Engineer: The target, a Bacteroidota alpha-D-phosphohexomutase C-terminal domain-containing protein, reads: MSKQKIELTPDIDTDAILQKVIKRFSGEQITDIDGVKIDFSDKWVHLRKSNTEPIIRIYSEAKSQEEAEEVGKQIIDIVKELK

The starting antibody Fv reads: VH: EVQLVESGGGLIQPGGSLRLSCAASGLTSDLLGVSWVRQAPGKGLEWVSVIITGEPPTYADSVKGRFTISRDNSKNTLYLQMNSLRAEDTAVYYCARGLDYFASWGQGTLVTVSS VL: DIQMTQSPSSLSASVGDRVTITCQASQDISIYLNWYQQKPGKAPKLLIYDGSTLETGVPSRFSGSGSGTDFTFTISSLQPEDIATYYCQQDLTNTFTFGQGTRLEIK

Structure prediction before any mutation:
């Protein structure tokens, strides 16, 4: 499992970013009860906002640590473009 | 600052082919989403195609099967291969960067399809 | 594809006037609508995204509102440099359709 984070400025609406993630990945299996979890065929990424800091935490799991880190980085790059 | 420069426009007869290029510079990260948007003389903007990293390309119905978008990441260059050109393809073709909305635009390259 | 219909197609207004342009989507697009300004001979410039958020450096006289199918773009006090054609664009889908444009002139 990979644990990563995105630091935000206080003026960024974290809930709006998570909604854009849902829109972008609507072709995948989305679970949005607690943040946004994206299930790909053999891996997943889970995005959660922090209640205490202006950050989004990124959890990912894949067949290897390297693949988990790569899919997490890919999602981080996309999220940074969505702000 | 991201800069986009289009090239490859010109005069071509109906049924002909052209390849447009869009060179990107000033990038701090990989291009994640880039589109071609065209504008016929005196007309409005029409989105043509997008390439988004990790996704299949998408095309406007008016160009499907005739146009192919591609990219060369080693050169930070986007291409639009235009085949079976028609008079209605006459337009200025812009390259525009963004996953959703287009914050960076080139200045355009003119394609004229005429006998 | 989602069709975007702008109204009016053109308008004339005086410096200082409030100007309103509307954009209607053929289906619900939530807040996923953007507004662009294009001056003659220039590339378009993004003004507003996500229905109402101003792009960095855009004057506060520009604003956007709406959700679903009906969206409004407003210039609160028209300035001479606002002469342009204005376009809406949806981004709910990766087919990014534009409205047909609204040409704005000053009387």
């Amino acid at each position: 499992m990979s644990k990563q984070k995105i630091e935000l400025t206080p003026d960024i609406d974290t809930d709006a970013i998570l909604q854009k993630v849902i829109k972008r990945f609507s072709g995948e299996q989305i679970t949005d009860i607690d943040g946004v979890k994206i299930d790909f065929s053999d891996k997943w990424v889970h995005l959660r906002k922090s209640n205490t800091e202006p950050i989004i935490r990124i959890y990912s799991e894949a067949k290897s640590q390297e693949e988990a880190e790569e899919v997490g980085k890919q999602i981080i790059d996309i999220v940074k473009e969505l702000k | 600052e991201v800069q986009l420069v289009e090239s490859g426009g010109g005069l071509i007869q109906p049924g002909g082919s052209l390849r447009l290029s869009c060179a990107a510079s000033g990038l701090t990260s990989d291009l994640l989403g880039v589109s071609w948007v065209r504008q016929a003389p005196g007309k409005g903007l029409e989105w043509v195609s997008v390439i988004i990293t990790g996704e299949p390309p998408t095309y406007a119905d008016s160009v499907k099967g005739r146009f192919t978008i591609s990219r060369d990441n080693s050169k930070n260059t986007l291409y639009l291969q235009m085949n079976s050109l028609r008079a209605e393809d006459t337009a200025v073709y812009y390259c525009a960067r963004g996953l959703d909305y287009f914050a960076s635009w080139g200045q355009g390259t003119l394609v004229t399809v005429s006998s | 594809d989602i069709q975007m219909t702008q109204s009016p197609s053109s308008l004339s207004a005086s410096v200082g006037d409030r100007v309103t342009i509307t954009c209607q989507a053929s289906q619900d697009i939530s807040i996923y609508l953007n507004w662009y300004q294009q001056k003659p001979g220039k590339a378009p410039k993004l003004l507003i995204y996500d229905g109402s958020t101003l792009e960095t450096g855009v004057p506060s006289r520009f604003s956007g509102s709406g959700s679903g199918t009906d969206f409004t773009f407003t210039i609160s006090s028209l300035q001479p440099e606002d002469i342009a054609t204005y376009y809406c664009q949806q981004d709910l889908t990766n087919t990014f359709t534009f409205g047909q444009g609204t040409r704005l002139e000053i009387k």

Where does it sit?

Analyst: Against two helices, one bearing Lys20, Lys23 and Arg24, the other Asp77, Ile78 and Glu81. Antibody residues carry H: or L:, numbered sequentially along each chain; target residues have no prefix. All structures and binding changes here are predictions, not measurements. Each step is compared with the best design so far, and its mutations are dropped unless I say otherwise.

Engineer: What does H:Y101F do? This CDR-H3 tyrosine grazes Lys20, Leu82 and Lys83.

Analyst: It is predicted to be neutral. Phenylalanine rests against Lys83, and the hydroxyl seems dispensable.

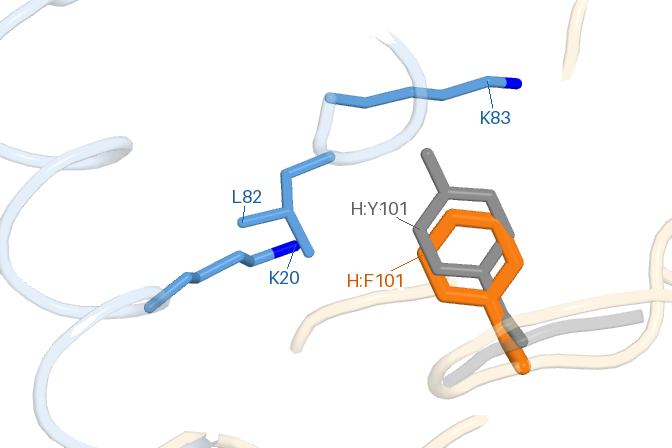
H:Y101F near Lys20, Leu82 and Lys83, with the old side chain gray, the new orange and target residues blue. Each close-up shows one of several predicted models, with close polar atoms joined by dashes; some don't hold up in repeat predictions, and the text doesn't count them.

Engineer: And L:D50W, where the CDR-L2 aspartate forms a salt bridge with Lys20?

Analyst: The modelled interaction gets weaker, with no reliable placement. Losing the charge pair or adding bulk could be responsible.

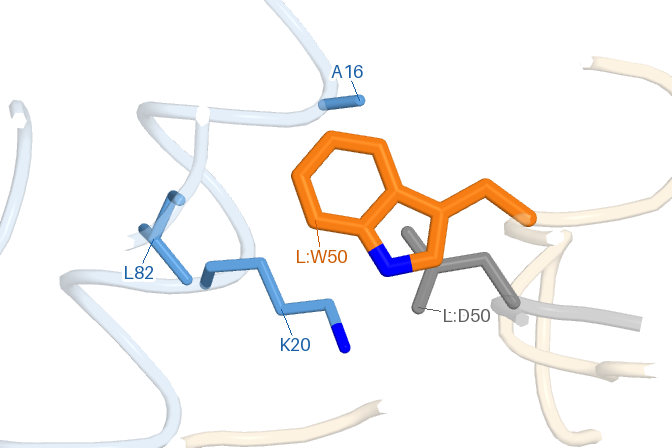
L:D50W with Ala16, Lys20 and Leu82.

Engineer: Next come H:D30R, H:A103G and L:Y32F together. Only the tyrosine, in CDR-L1, has a steady contact, with Lys23.

Analyst: Predicted binding hardly changes. L:Phe32 lies along Gln19, Lys20 and Lys23, H:Arg30 brushes Glu81, and H:Gly103 makes no lasting contact. Keeping a ring probably preserves the fit.

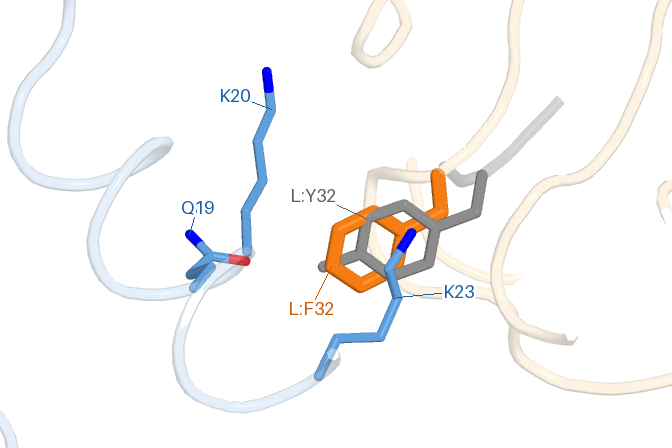
L:Y32F with Gln19, Lys20 and Lys23.

Engineer: What about L:Y32S, removing that ring from Lys23?

Analyst: That is predicted to impair binding, and the pose is uncertain. Serine is presumably too small to cover the lysine's hydrocarbon stem.

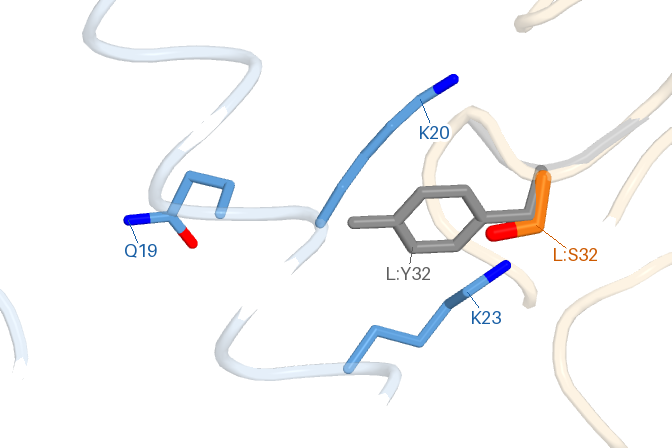
L:Y32S, laid onto the earlier design's pose, with Gln19, Lys20 and Lys23.

Engineer: L:Leu92 in CDR-L3 also leans on Lys23. How does L:L92V fare?

Analyst: It is predicted to bind more weakly, without a dependable pose. Shorter, beta-branched valine may not reach as far.

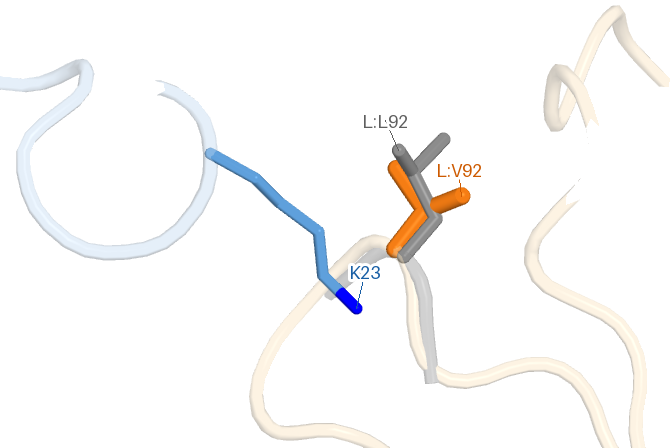
L:L92V beside Lys23.

Engineer: H:D100E lengthens the CDR-H3 acid that pairs with Lys23 and Arg24.

Analyst: The predicted effect is neutral. Glutamate pairs with Lys20 and Lys23 and touches Leu82, so this basic cluster apparently accommodates either acid.

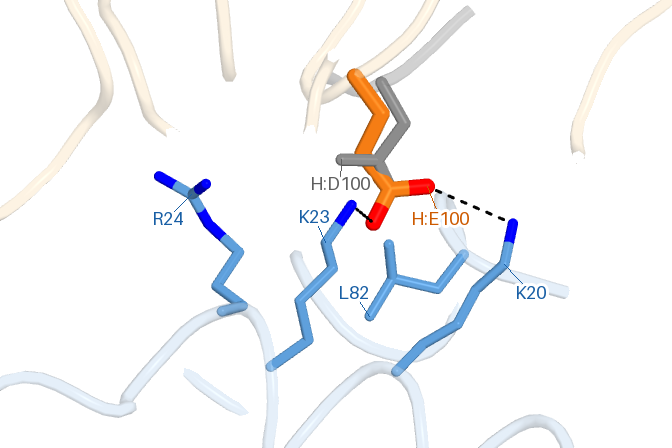
H:D100E with Lys20, Lys23, Arg24 and Leu82.

Engineer: Now H:I52W, H:L99W and H:D100F. The isoleucine skims Arg24 and the aspartate has those salt bridges. The leucine meets Ile78, Glu81 and Leu82, its backbone hydrogen-bonding to Arg24.

Analyst: The set is predicted to be deleterious and gives no trustworthy pose. Crowding and lost charge are plausible causes, but I cannot separate the mutations.

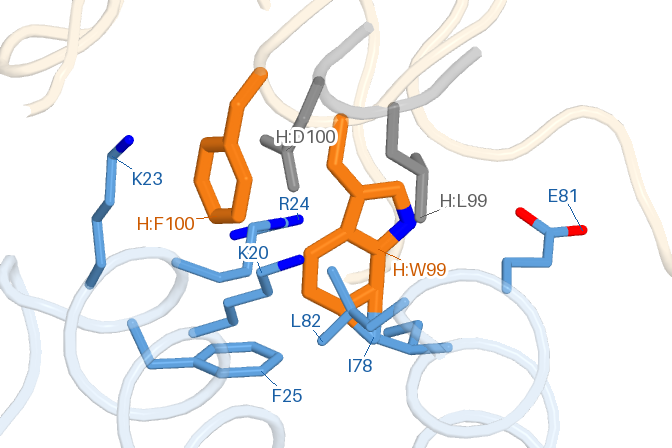
H:L99W and H:D100F with Lys20, Lys23, Arg24, Ile78, Glu81 and Leu82.

Engineer: What of H:L99M, L:Y32S and L:D91S? Besides that leucine and the ring on Lys23, they alter an aspartate holding Lys23 by salt bridge and backbone hydrogen bond.

Analyst: The modelled interaction weakens, and placement is unclear. L:Y32S is unfavorable alone, so this says little about the others.

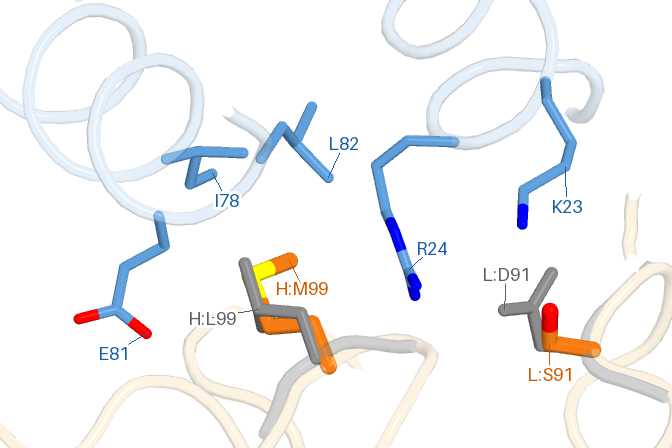
H:L99M and L:D91S, laid onto the earlier design's pose, with Lys23, Arg24, Ile78, Glu81 and Leu82.

Engineer: H:E55L replaces a CDR-H2 glutamate salt-bridged to Arg24.

Analyst: The modelled interaction gets much stronger, making this the best design so far. Leucine settles against Phe25 and Glu28. Elsewhere H:Thr53 gains Gln74, H:Asp100 pairs with Lys20, and the L:Asp91 backbone bonds to Arg24. Covering Phe25 and removing an acid near Glu28 probably outweigh the lost bridge.

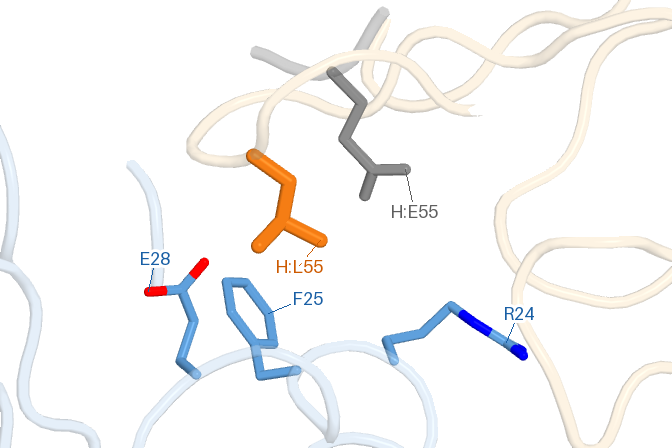
H:E55L with Arg24, Phe25 and Glu28.

Engineer: On that design, H:Asp30 in CDR-H1 sits near the like charge of Asp77. What does H:D30R do alone?

Analyst: It is predicted to be neutral. Arginine only brushes Gln74, suggesting that charge at this edge matters little.

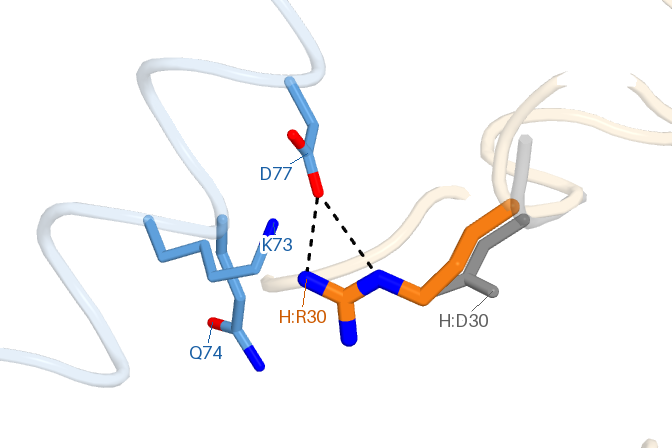
H:D30R with Lys73, Gln74 and Asp77.

Engineer: And H:T53S with L:I31Y and L:Y32F? The threonine touches Gln74, the isoleucine nothing steadily, and the tyrosine Lys20 and Lys23.

Analyst: Together they are predicted to impair binding. L:Tyr31 hydrogen-bonds to Gln19, and L:Phe32 covers Gln19 and both lysines, but H:Ser53 merely grazes Ile78. Threonine's lost methyl may matter, though it isn't isolated.

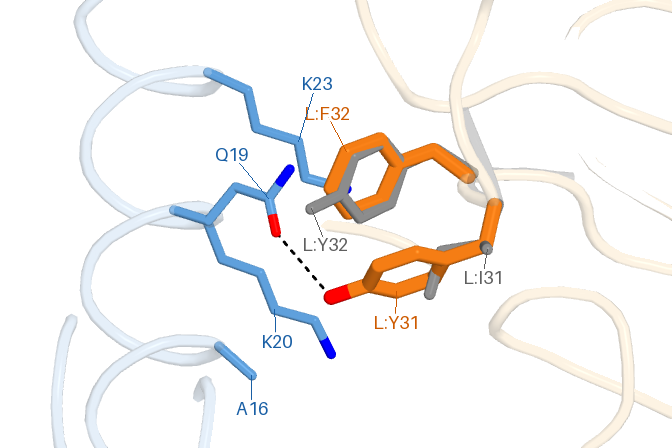
L:I31Y and L:Y32F with Ala16, Gln19, Lys20 and Lys23.

Engineer: Suppose L:I31Y and L:Y32F come with H:G54L instead. That CDR-H2 glycine has faint contact with Phe25, Phe40 and Gln74.

Analyst: This combination is predicted to bind more tightly, and it carries forward whole as the best design so far. H:Leu54 nestles among Phe25, Phe40, Val71, Gln74 and Ile75, and H:Thr53 gains Ile78. L:Tyr31 skims Ala16, Gln19 and Lys20, L:Phe32 keeps both lysines, and L:Leu92 loses a backbone bond to Arg24. Filling a hydrophobic pocket is a plausible explanation, though the step tests the mutations jointly.

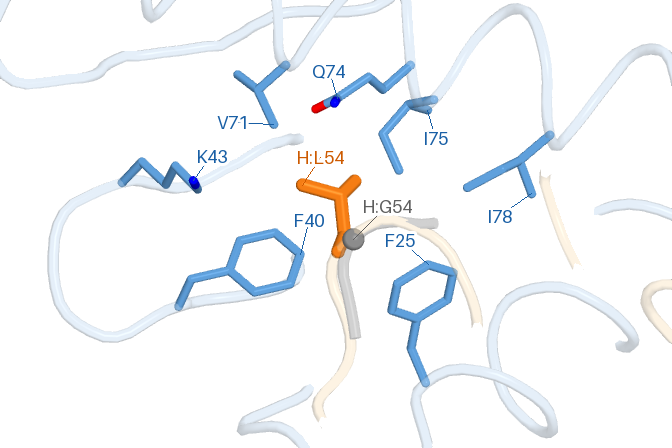
H:G54L with Phe25, Phe40, Val71, Gln74 and Ile75.

Engineer: H:Thr53 now lies against Gln74 and Ile78. What about H:T53L?

Analyst: Predicted binding stays about level. Leucine touches the same residues, so its extra size apparently adds little.

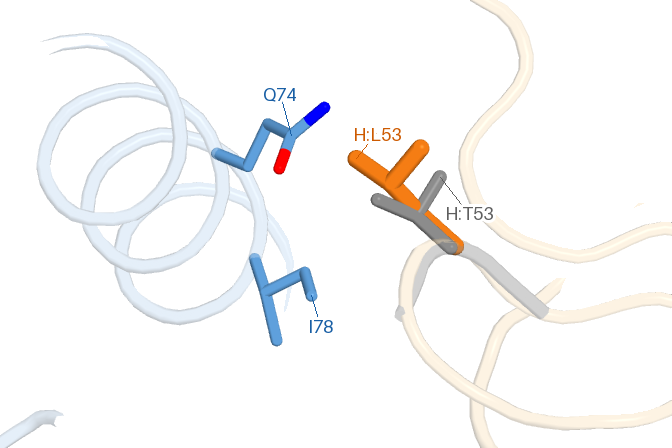
H:T53L with Gln74 and Ile78.

Engineer: L:F32Y restores the hydroxyl to the ring on Lys20 and Lys23.

Analyst: That is predicted to be neutral, with the same contacts. The ring seems to be what counts, and phenylalanine stays.

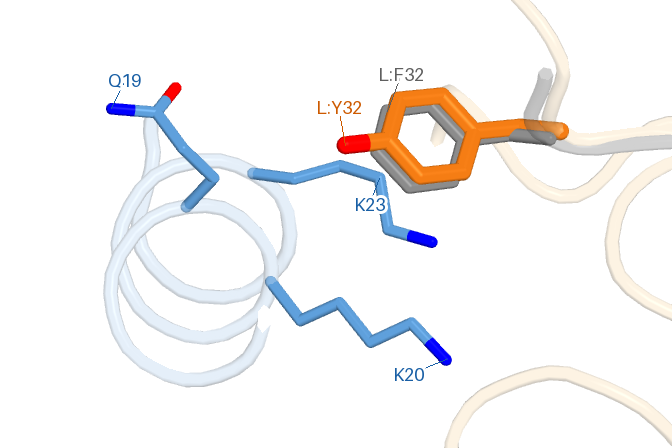
L:F32Y with Gln19, Lys20 and Lys23.

Engineer: How about H:L99S, shrinking the side chain against Ile78, Glu81 and Leu82?

Analyst: The modelled interaction gets weaker. Serine keeps the backbone bond to Arg24 and adds hydrogen bonds to Glu81, while H:Leu55 gains Arg24 and H:Asp100 gains Leu82. These apparently cannot replace leucine's nonpolar contact.

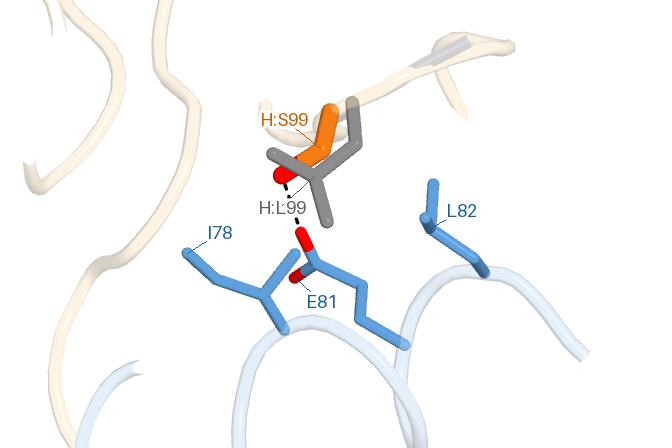
H:L99S with Ile78, Glu81 and Leu82.

Engineer: Now H:L54Q, H:R97H and L:D91A, changing the pocket leucine and the salt-bridge partners of Glu81 and Lys23.

Analyst: They are predicted to be strongly deleterious. Glutamine hydrogen-bonds to Lys43 and Gln74 but loses Phe25 and Ile75. Histidine hardly reaches Glu81, and alanine keeps only a backbone bond to Arg24. H:Thr53 loses Ile78, while L:Leu92 regains its Arg24 bond. Lost packing and lost charge pairs could both contribute.

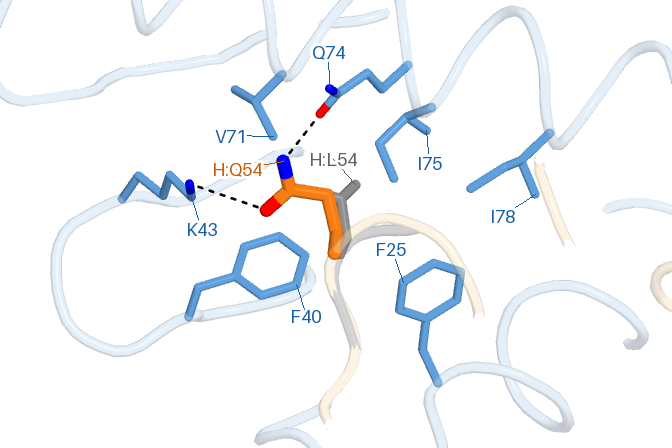
H:L54Q with Phe25, Phe40, Lys43, Val71, Gln74 and Ile75.

Engineer: And H:L54E alone, at the leucine among Phe25, Phe40, Val71, Gln74 and Ile75?

Analyst: It is predicted to bind more weakly. Glutamate forms a salt bridge with Lys43 but gives up Phe25 and Ile75, and H:Thr53 loses Ile78. The bridge probably cannot repay putting a charge in nonpolar surroundings.

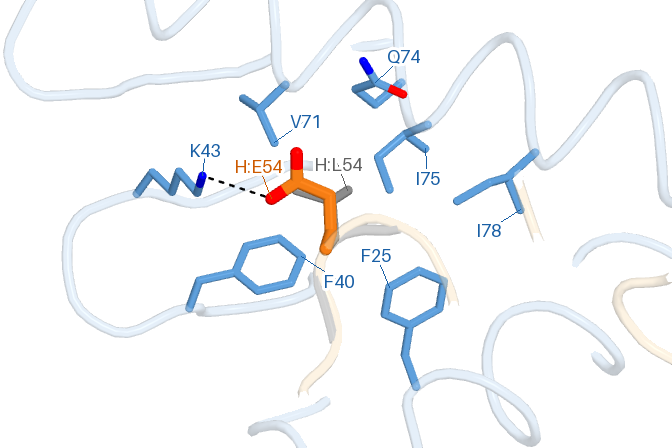
H:L54E with Phe25, Phe40, Lys43, Val71, Gln74 and Ile75.

Engineer: What about H:T53Y, L:T93Q and L:F96V? H:Thr53 touches Gln74 and Ile78; in CDR-L3, L:Thr93 grazes Arg24 and L:Phe96 rests against it.

Analyst: The modelled interaction gets far weaker, with no credible pose. Tyrosine may be too bulky, or valine may leave Arg24 unsupported, but no contacts are available to settle it.

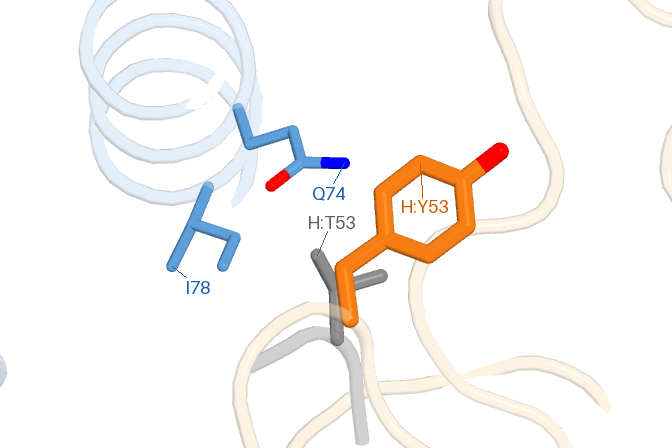
H:T53Y with Gln74 and Ile78.

Engineer: Which design is best overall?

Analyst: The one with H:G54L, H:E55L, L:I31Y and L:Y32F. It is predicted to bind far more tightly than the start, with a confidently modelled interface: VH: EVQLVESGGGLIQPGGSLRLSCAASGLTSDLLGVSWVRQAPGKGLEWVSVIITLLPPTYADSVKGRFTISRDNSKNTLYLQMNSLRAEDTAVYYCARGLDYFASWGQGTLVTVSS VL: DIQMTQSPSSLSASVGDRVTITCQASQDISYFLNWYQQKPGKAPKLLIYDGSTLETGVPSRFSGSGSGTDFTFTISSLQPEDIATYYCQQDLTNTFTFGQGTRLEIK

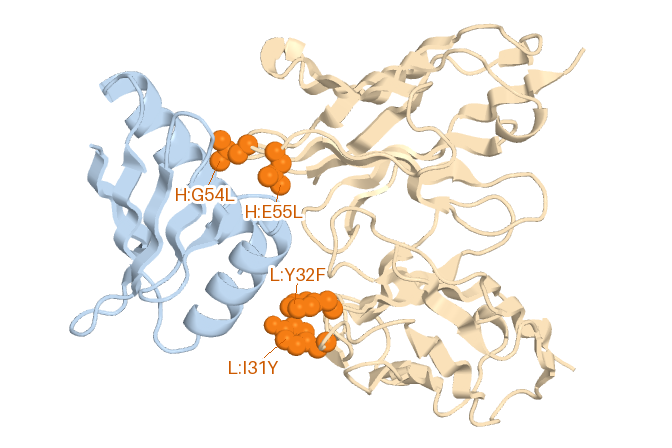
The final complex, with the target pale blue, the binder pale orange and side chains that differ from the start as orange spheres.

Engineer: So what does this target want from a binder?

Analyst: The predictions favor nonpolar side chains at its hydrophobic patches: H:Leu55 against Phe25, H:Leu54 among Phe40, Val71 and Ile75, and H:Leu99 against Ile78 and Leu82. Threonine or leucine suits H:53.

Around Lys20, Lys23 and Arg24, they favor an aromatic ring at L:32, leucine at L:92, aspartate at L:50 and either acid at H:100. L:Asp91, L:Phe96 and H:Arg97 also hold contacts, though they are only changed alongside other residues.

The predictions argue against shrinking the side chains beside Lys23, piling large aromatics into the interface, or trading those leucines for polar residues, even when a new hydrogen bond or salt bridge results.